# Nanobody variants against an ArsR-family regulator

The starting design was a 121-residue nanobody (VHH) directed at an ArsR-family DNA-binding transcriptional regulator from Pseudomonadota. All structures and binding effects described here were computed, not measured.

Target sequence: MIMEPAALDRIFHALSDRSRRGMVDRLGRGPASVMELAKPLSMTLPTVMKHLSVLESSGLVLSEKAGRVRTYHLQQEALGHLDRWISERNRQS

Starting design: EVQLVESGGGLVQPGGSLTLSCAASGSTSNIIRMAWYRQAPGKKRELVAGIGLGGRTKYMDSVKGRFTISRDNAKNSVYLQMNSLRAEDTAVYYCTASALNEDTGLEDDYWGQGTLVTVSS

The two are predicted to dock like this:
Amino acid sequence: MIMEPAALDRIFHALSDRSRRGMVDRLGRGPASVMELAKPLSMTLPTVMKHLSVLESSGLVLSEKAGRVRTYHLQQEALGHLDRWISERNRQS
Amino acid sequence: EVQLVESGGGLVQPGGSLTLSCAASGSTSNIIRMAWYRQAPGKKRELVAGIGLGGRTKYMDSVKGRFTISRDNAKNSVYLQMNSLRAEDTAVYYCTASALNEDTGLEDDYWGQGTLVTVSS
Repeated sequence: MIMEPAALDRIFHALSDRSRRGMVDRLGRGPASVMELAKPLSMTLPTVMKHLSVLESSGLVLSEKAGRVRTYHLQQEALGHLDRWISERNRQS
Repeated sequence: EVQLVESGGGLVQPGGSLTLSCAASGSTSNIIRMAWYRQAPGKKRELVAGIGLGGRTKYMDSVKGRFTISRDNAKNSVYLQMNSLRAEDTAVYYCTASALNEDTGLEDDYWGQGTLVTVSS
């Protein structure tokens, strides 16, 4: 799947925030609900939801709802685009 | 508690267009997702289109390219632009919202009363 140039911009923007990087770190260890993300970060649920909206907009995170529980998942494809960009620059150094 | 009021339904000829609107009121700050479902006589209710906080959209296959969901966060409203309408689009369309309960982390679902769309020549 080919990512549009603006999509890479959204990934960098999403990762420019410490709280969002912490959420990505946690999701790297497995899926999580909004409560499971909020608790260790000592953040309110509305604030966590604002960060999740940025992560979702970038494609780094998707969610699925089962009943009343929404579970968030890290998207490896989006990270793959970032990894390829970095690797290409490292080969040129 | 969230209340949803739909509008914009009506009778339209095949190939025509309609815009459905849904205004949310009440405790709207925790709304995560809004969506349109529809139900035709004798059929089960089905998801037509949804839109989340980050603006990600989802469409059922039969409406892709014809329907567009959009959201106006300032007005707490969601819209469904329906183009190239077909007889099979005839149904009652329901606005829905999922809101986060800050105490439990669970989502509460809310439904409007529905608006009828009839596509008939």

Numbering is sequential along each chain, not by an antibody scheme, and residues are the binder's unless marked as the target's.

CDR3 formed most of the interface. Its Leu100 lay against target Val34, Leu45 and Met49, while Glu107, Asp108 and Asp109 met a basic patch made of target Lys65, Arg68 and Arg70. In CDR1, Ile32 touched target Met49 and Arg33 sat near target Arg70. In CDR2, Leu53 and Arg56 covered target Met49, Ser53, Glu56 and Leu62.

## Step 1: Asn30Trp, Ser98Tyr and Leu100Val

Asn30 grazed target Pro46, Ser98 hydrogen-bonded to target Lys65, and Leu100 covered the hydrophobic patch. Our model estimated that Asn30Trp, Ser98Tyr and Leu100Val together greatly diminished binding, and they were dropped. No reliable pose emerged, so contacts could not show which swap was responsible.

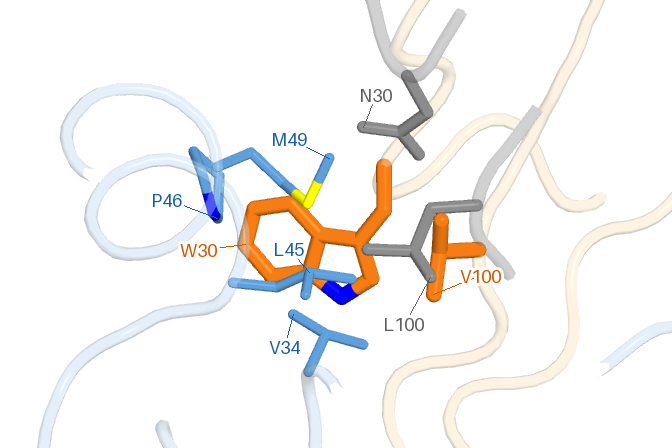
Leu100Val and Asn30Trp, with old side chains in gray, new ones in orange, and target Val34, Leu45, Pro46 and Met49 in blue. Only one of the repeated predictions is pictured each time, with dashes for its possible hydrogen bonds; the text follows the consensus of the predictions, so the two can differ.

## Step 2: Glu107Gln

Glu107 formed salt bridges with target Lys65 and Arg70, and backbone hydrogen bonds with target Arg68. Where Glu107Gln was made, predicted affinity fell steeply, so glutamate stayed. The variant could not be placed with confidence. Glutamine is similar in size but neutral, which suggests that the charge mattered.

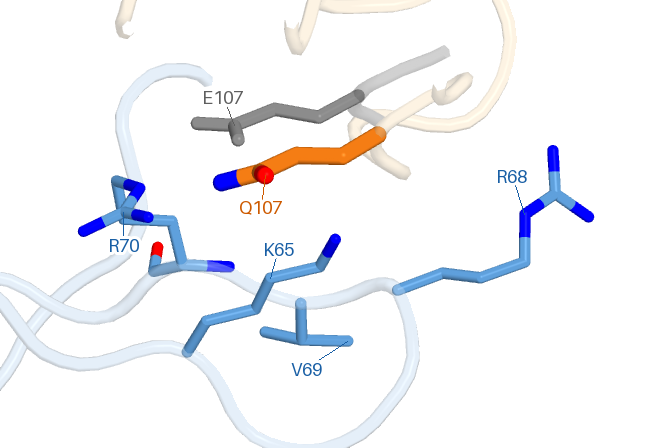
Glu107Gln beside target Lys65, Arg68, Val69 and Arg70.

## Step 3: Leu100Tyr

Leu100Tyr replaced the leucine resting on target Val34, Leu45 and Met49. Relative to the working design, predicted binding was about unchanged, and leucine was retained. Tyrosine reached target Leu45 and Met49 but not Val34, and Ser98 lost its hydrogen bond. The patch apparently tolerated a ring without rewarding it.

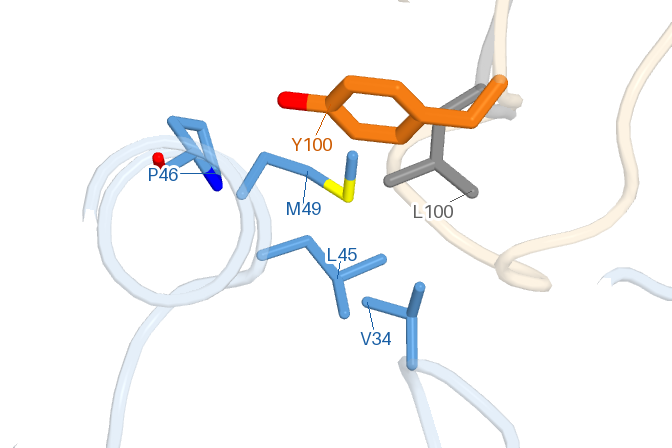
Leu100Tyr with target Val34, Leu45, Pro46 and Met49.

## Step 4: Leu53Phe, Leu106Glu and Glu107Asp

Leu53 touched target Met49 and Ser53, Leu106 leaned on target Arg68, and Glu107 bridged target Lys65 and Arg70. The model estimated that the three swaps diminished binding, and none was kept. Asp107 held both salt bridges, but Phe53 lost target Met49, Glu106 gained no salt bridge, and Ser98's hydrogen bond disappeared. Either loss may have contributed.

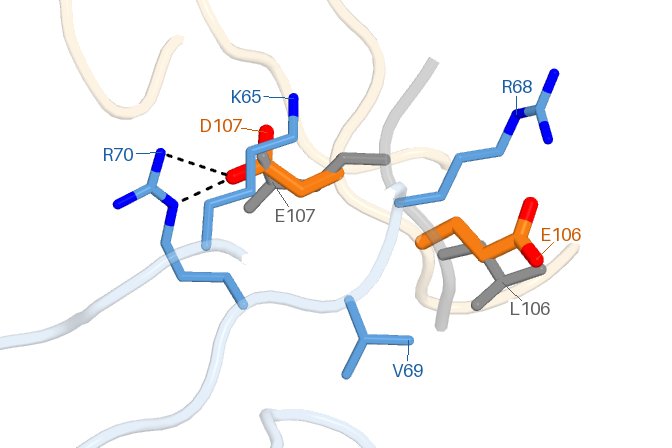
Glu107Asp and Leu106Glu near target Lys65, Arg68 and Arg70.

## Step 5: Gly105Tyr

Gly105, in CDR3, only brushed target Val34, Met35 and Leu45. With Gly105Tyr, predicted affinity climbed, and this became the working design. The ring packed against all three and target Ala38, probably burying hydrophobic surface that glycine left open. Elsewhere, Ile32 moved from target Met49 to Arg70, and Leu53 gained a backbone hydrogen bond to target Ser53.

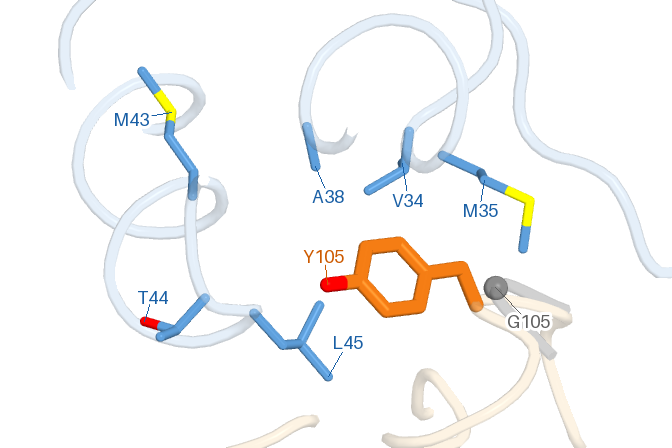
Gly105Tyr among target Val34, Met35, Ala38 and Leu45.

## Step 6: Ile32Arg and Glu107Asp

Ile32 lay against target Arg70, which Glu107 also engaged along with target Lys65 and Arg68. Relative to the working design, predicted binding deteriorated sharply, and the pair was discarded. There was no dependable pose to inspect. One possibility is that Arg32 beside Arg33 put too much positive charge near target Arg70.

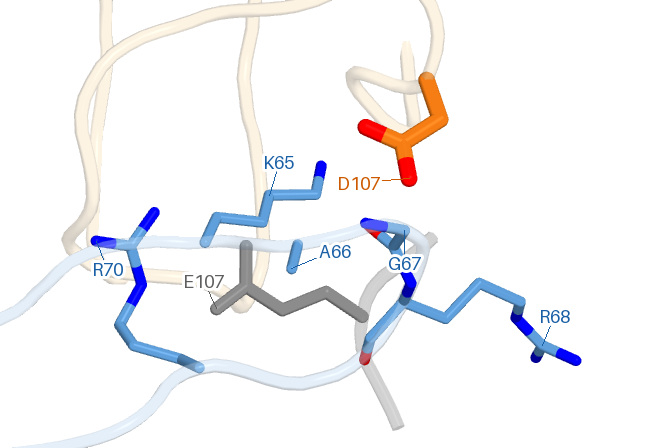
Glu107Asp, with the variant laid onto the earlier design's pose, near target Lys65, Arg68 and Arg70.

## Step 7: Arg56Leu and Tyr105Gly

Arg56 touched target Leu62, and Tyr105 covered the surface around target Met35. Our model estimated that Arg56Leu with Tyr105Gly left binding about the same, so the working design stood. The ring's packing vanished, but Leu56 met target Glu56, and Arg33 gained a salt bridge to that glutamate and a hydrogen bond to target Tyr72. Gains and losses may have cancelled.

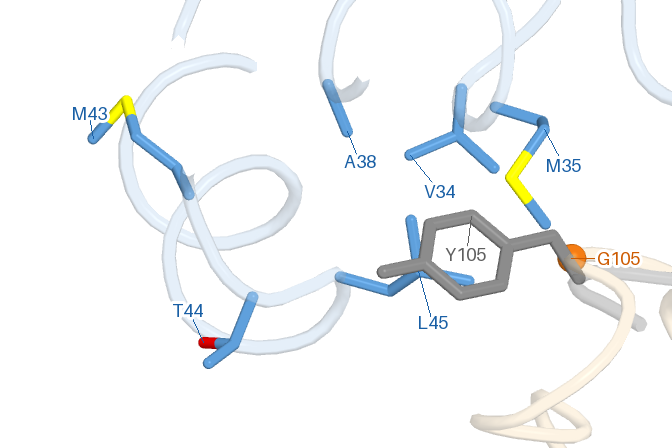
Tyr105Gly with target Val34, Met35, Ala38 and Leu45.

## Step 8: Arg56Lys and Asn101Tyr

Arg56 rested on target Leu62, while Asn101 in CDR3 scarcely reached target Leu45. Where both swaps were made, predicted affinity slipped, and they were set aside. Neither new side chain made more than glancing contact. The pose shifted, separating Ile32 from target Arg70 and Leu53 from target Ser53, which probably outweighed the contacts gained elsewhere.

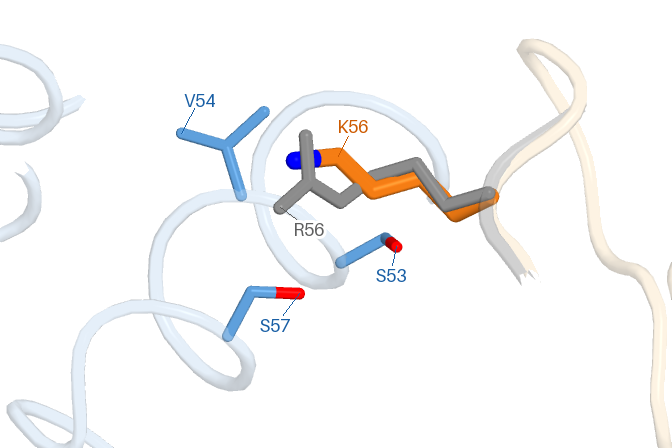
Arg56Lys, with the old binder laid onto the new pose, near target Ser53, Val54 and Ser57.

## Step 9: Arg33Asp, Tyr105Gly and Glu107Asp

Arg33 faced the like charge of target Arg70, Tyr105 covered hydrophobic surface, and Glu107 bridged target Lys65 and Arg70. Against the working design, predicted binding improved, and all three swaps were carried forward.

In a shifted pose, Asp33 formed a salt bridge with target Arg70, and Leu100 traded target Leu45 for that same arginine. Asp107 kept only its bridge to target Arg70, and Gly105 made little contact. Turning repulsion into attraction at position 33 is a plausible explanation, although that swap was never tested alone.

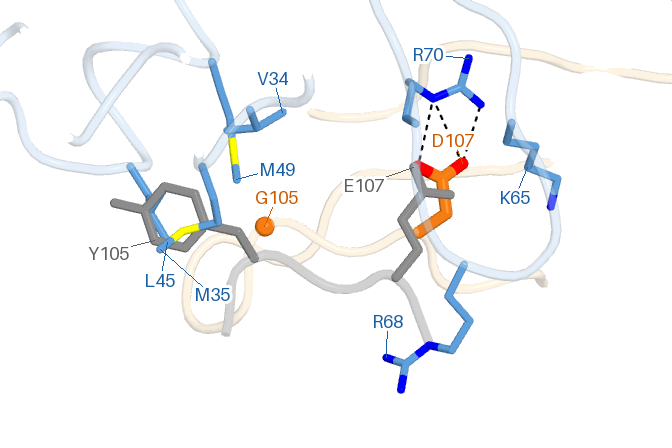
Glu107Asp and Tyr105Gly with target Val34, Leu45, Lys65, Arg68 and Arg70.

## Step 10: Ile32Val, Ser98Ile and Thr104Val

Ile32 touched target Arg70, Ser98 hydrogen-bonded to target Lys65, and Thr104 in CDR3 skimmed target Met35, Leu45 and Arg68. The model estimated that these swaps greatly diminished binding, and they were dropped. Val32 added contact with target Met49, but Ile98 had no hydroxyl to offer the lysine. The pose also moved, taking Leu100 off target Met49 and Arg70. These losses may have acted together.

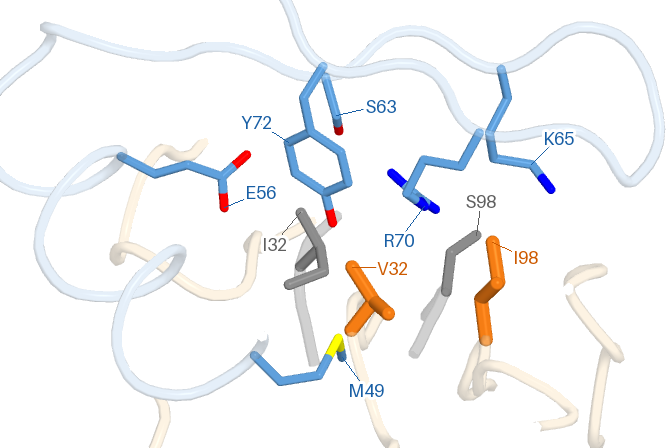
Ile32Val and Ser98Ile near target Met49, Lys65 and Arg70.

## Step 11: Ile32Arg and Asp108Arg

Ile32 lay on target Arg70, and Asp108 formed a salt bridge with target Arg68. With Ile32Arg and Asp108Arg, predicted affinity climbed, giving a new working design.

Arg32 stayed against target Arg70 and added hydrogen bonds to target Tyr72 and the backbone of target Met49. Arg108 made no lasting contact, while Asn30 reached target Met49 and Asp107 regained its bridge to target Lys65. The new hydrogen bonds may have helped, though the swaps were not separated. Unlike in step 6, Arg32 had an acidic neighbour, Asp33, which perhaps offset its charge.

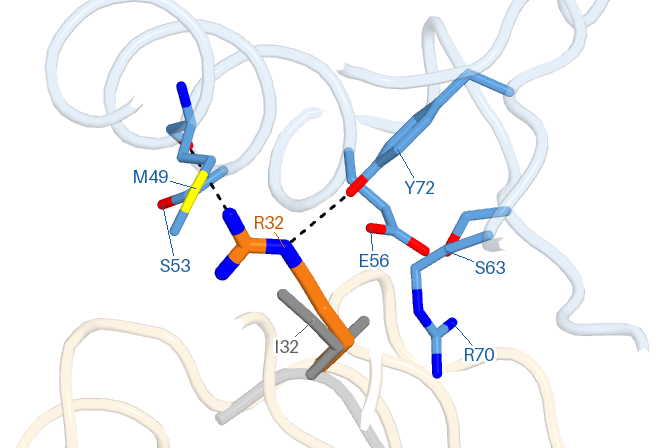
Ile32Arg among target Met49, Ser53, Arg70 and Tyr72.

## Step 12: Arg32Lys

Arg32Lys altered the side chain linking target Tyr72 and the backbone of target Met49. Relative to the working design, predicted binding deteriorated, so arginine stayed. Lysine still touched target Arg70 but hydrogen-bonded to target Ser53 instead. Since charge was conserved, the difference probably lay in arginine's longer reach and branched hydrogen-bonding group.

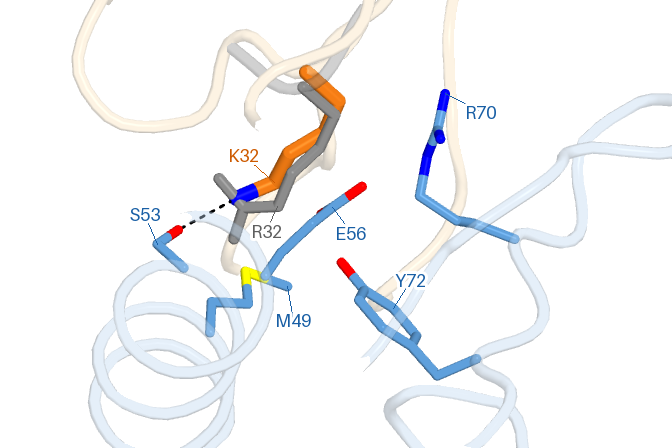
Arg32Lys with target Met49, Ser53, Arg70 and Tyr72.

## Step 13: Glu102Arg and Asp107Glu

Glu102 in CDR3 lay over target Pro46 and Met49, and Asp107 bridged target Lys65 and Arg70. Our model estimated that the two swaps diminished binding, and neither was adopted. Arg102 kept only the proline contact, Glu107 lacked the lysine salt bridge, and Ser98 lost its hydrogen bond. The longer acid may have fitted this pose less well than the starting one.

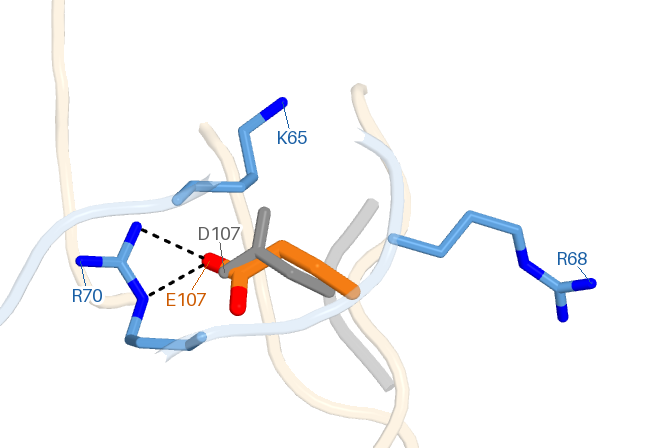
Asp107Glu beside target Lys65, Arg68 and Arg70.

## Step 14: Leu100Ile and Asp107Asn

Leu100 touched target Val34, Met49 and Arg70, while Asp107 paired with the basic patch. Where Leu100Ile and Asp107Asn were made, predicted affinity slipped, and the working design stood. Isoleucine kept the same partners, but asparagine exchanged the salt bridges for a hydrogen bond to target Arg70. Lost charge is the likelier cause, in line with step 2, though isoleucine's shape could also have mattered.

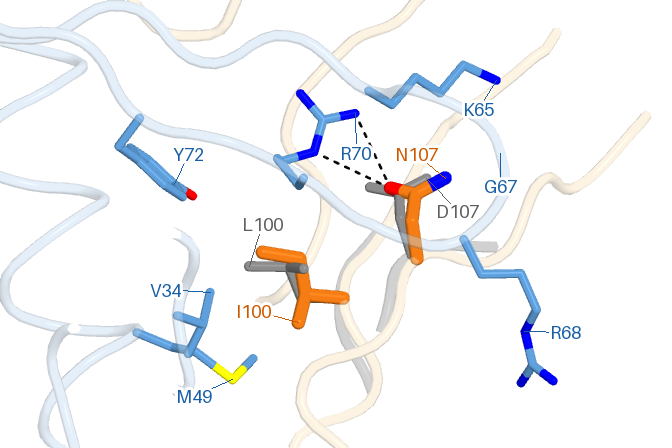
Asp107Asn and Leu100Ile with target Val34, Met49, Lys65 and Arg70.

## Step 15: Arg32Lys, Leu106Glu and Asp107Glu

Arg32 hydrogen-bonded to target Met49 and Tyr72, Leu106 leaned on target Arg68, and Asp107 bridged target Lys65 and Arg70. Compared with the working design, predicted binding deteriorated severely, and the set was rejected. Lys32 again turned to target Ser53, Glu107 again lacked the lysine bridge, and Glu106 touched target Arg68 without forming a salt bridge. The cost seen in step 12 probably compounded with changes in CDR3.

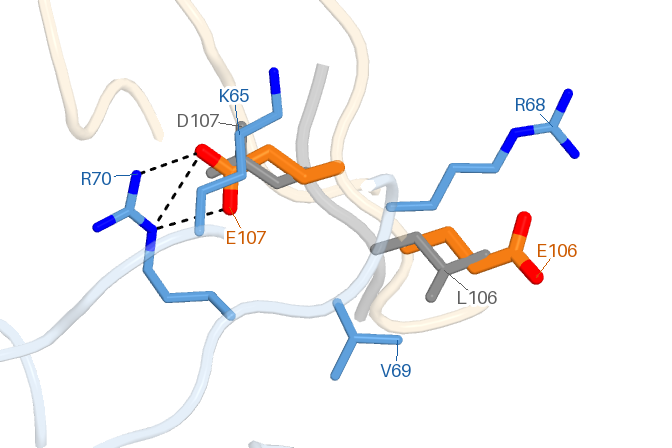
Asp107Glu and Leu106Glu near target Lys65, Arg68, Val69 and Arg70.

## Step 16: Leu53Asn and Glu102Phe

Leu53 rested on target Ser53 and Glu56, and Glu102 on target Pro46 and Met49. The model estimated that Leu53Asn with Glu102Phe greatly diminished binding, and both were dropped. Asn53 hydrogen-bonded to leucine's former partners and Phe102 added target Leu45, but Arg32 lost its bond to target Tyr72 and Asn30 left target Met49. These contacts do not readily explain so large a fall.

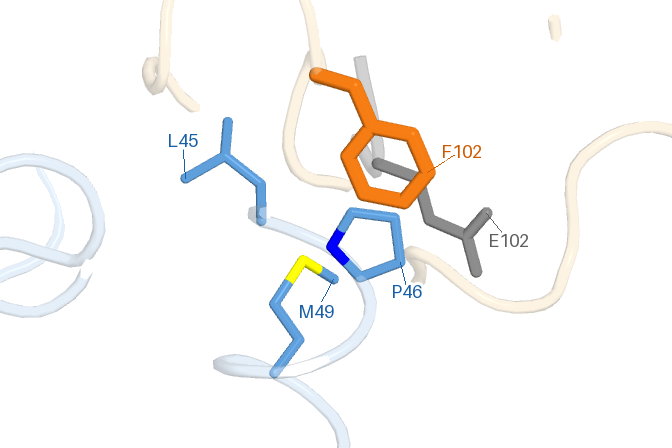
Glu102Phe with target Leu45, Pro46 and Met49.

## The design with Ile32Arg, Arg33Asp, Glu107Asp and Asp108Arg

The working design from step 11 was the best overall. It had a confidently modelled interface and was predicted to bind far better than the start.

Final design: EVQLVESGGGLVQPGGSLTLSCAASGSTSNIRDMAWYRQAPGKKRELVAGIGLGGRTKYMDSVKGRFTISRDNAKNSVYLQMNSLRAEDTAVYYCTASALNEDTGLDRDYWGQGTLVTVSS

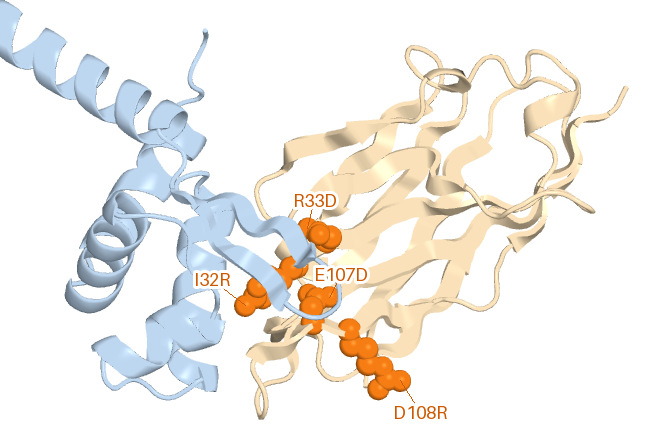
The whole final complex, with the target in pale blue, the binder in pale orange and side chains that differ from the start as orange spheres.

## What this target wants from a binder

The predictions favored acidic side chains facing target Lys65 and Arg70. Asp107 bridged both, Asp33 paired with the arginine, and Asp109 and the small, polar Ser98 engaged the lysine. Aspartate appeared to suit position 107 in the final pose, although earlier combinations containing it fared worse. At position 32, next to Asp33, arginine was favored over lysine and reached both target Tyr72 and the backbone of target Met49.

Nonpolar packing came from Leu100 on target Val34 and Met49, Leu53 on target Ser53 and Glu56, and Leu106 on target Arg68. Tyrosine at 105 helped in the starting background, but the best design did without it, as it did without an acid at 108.

The predictions argued against a neutral amide at 107 and lysine at 32. More tentatively, because the swaps came in groups, they disfavored adjacent arginines at 32 and 33, bulky residues at 98, and the replacements tried for Leu53, Glu102 and Leu106.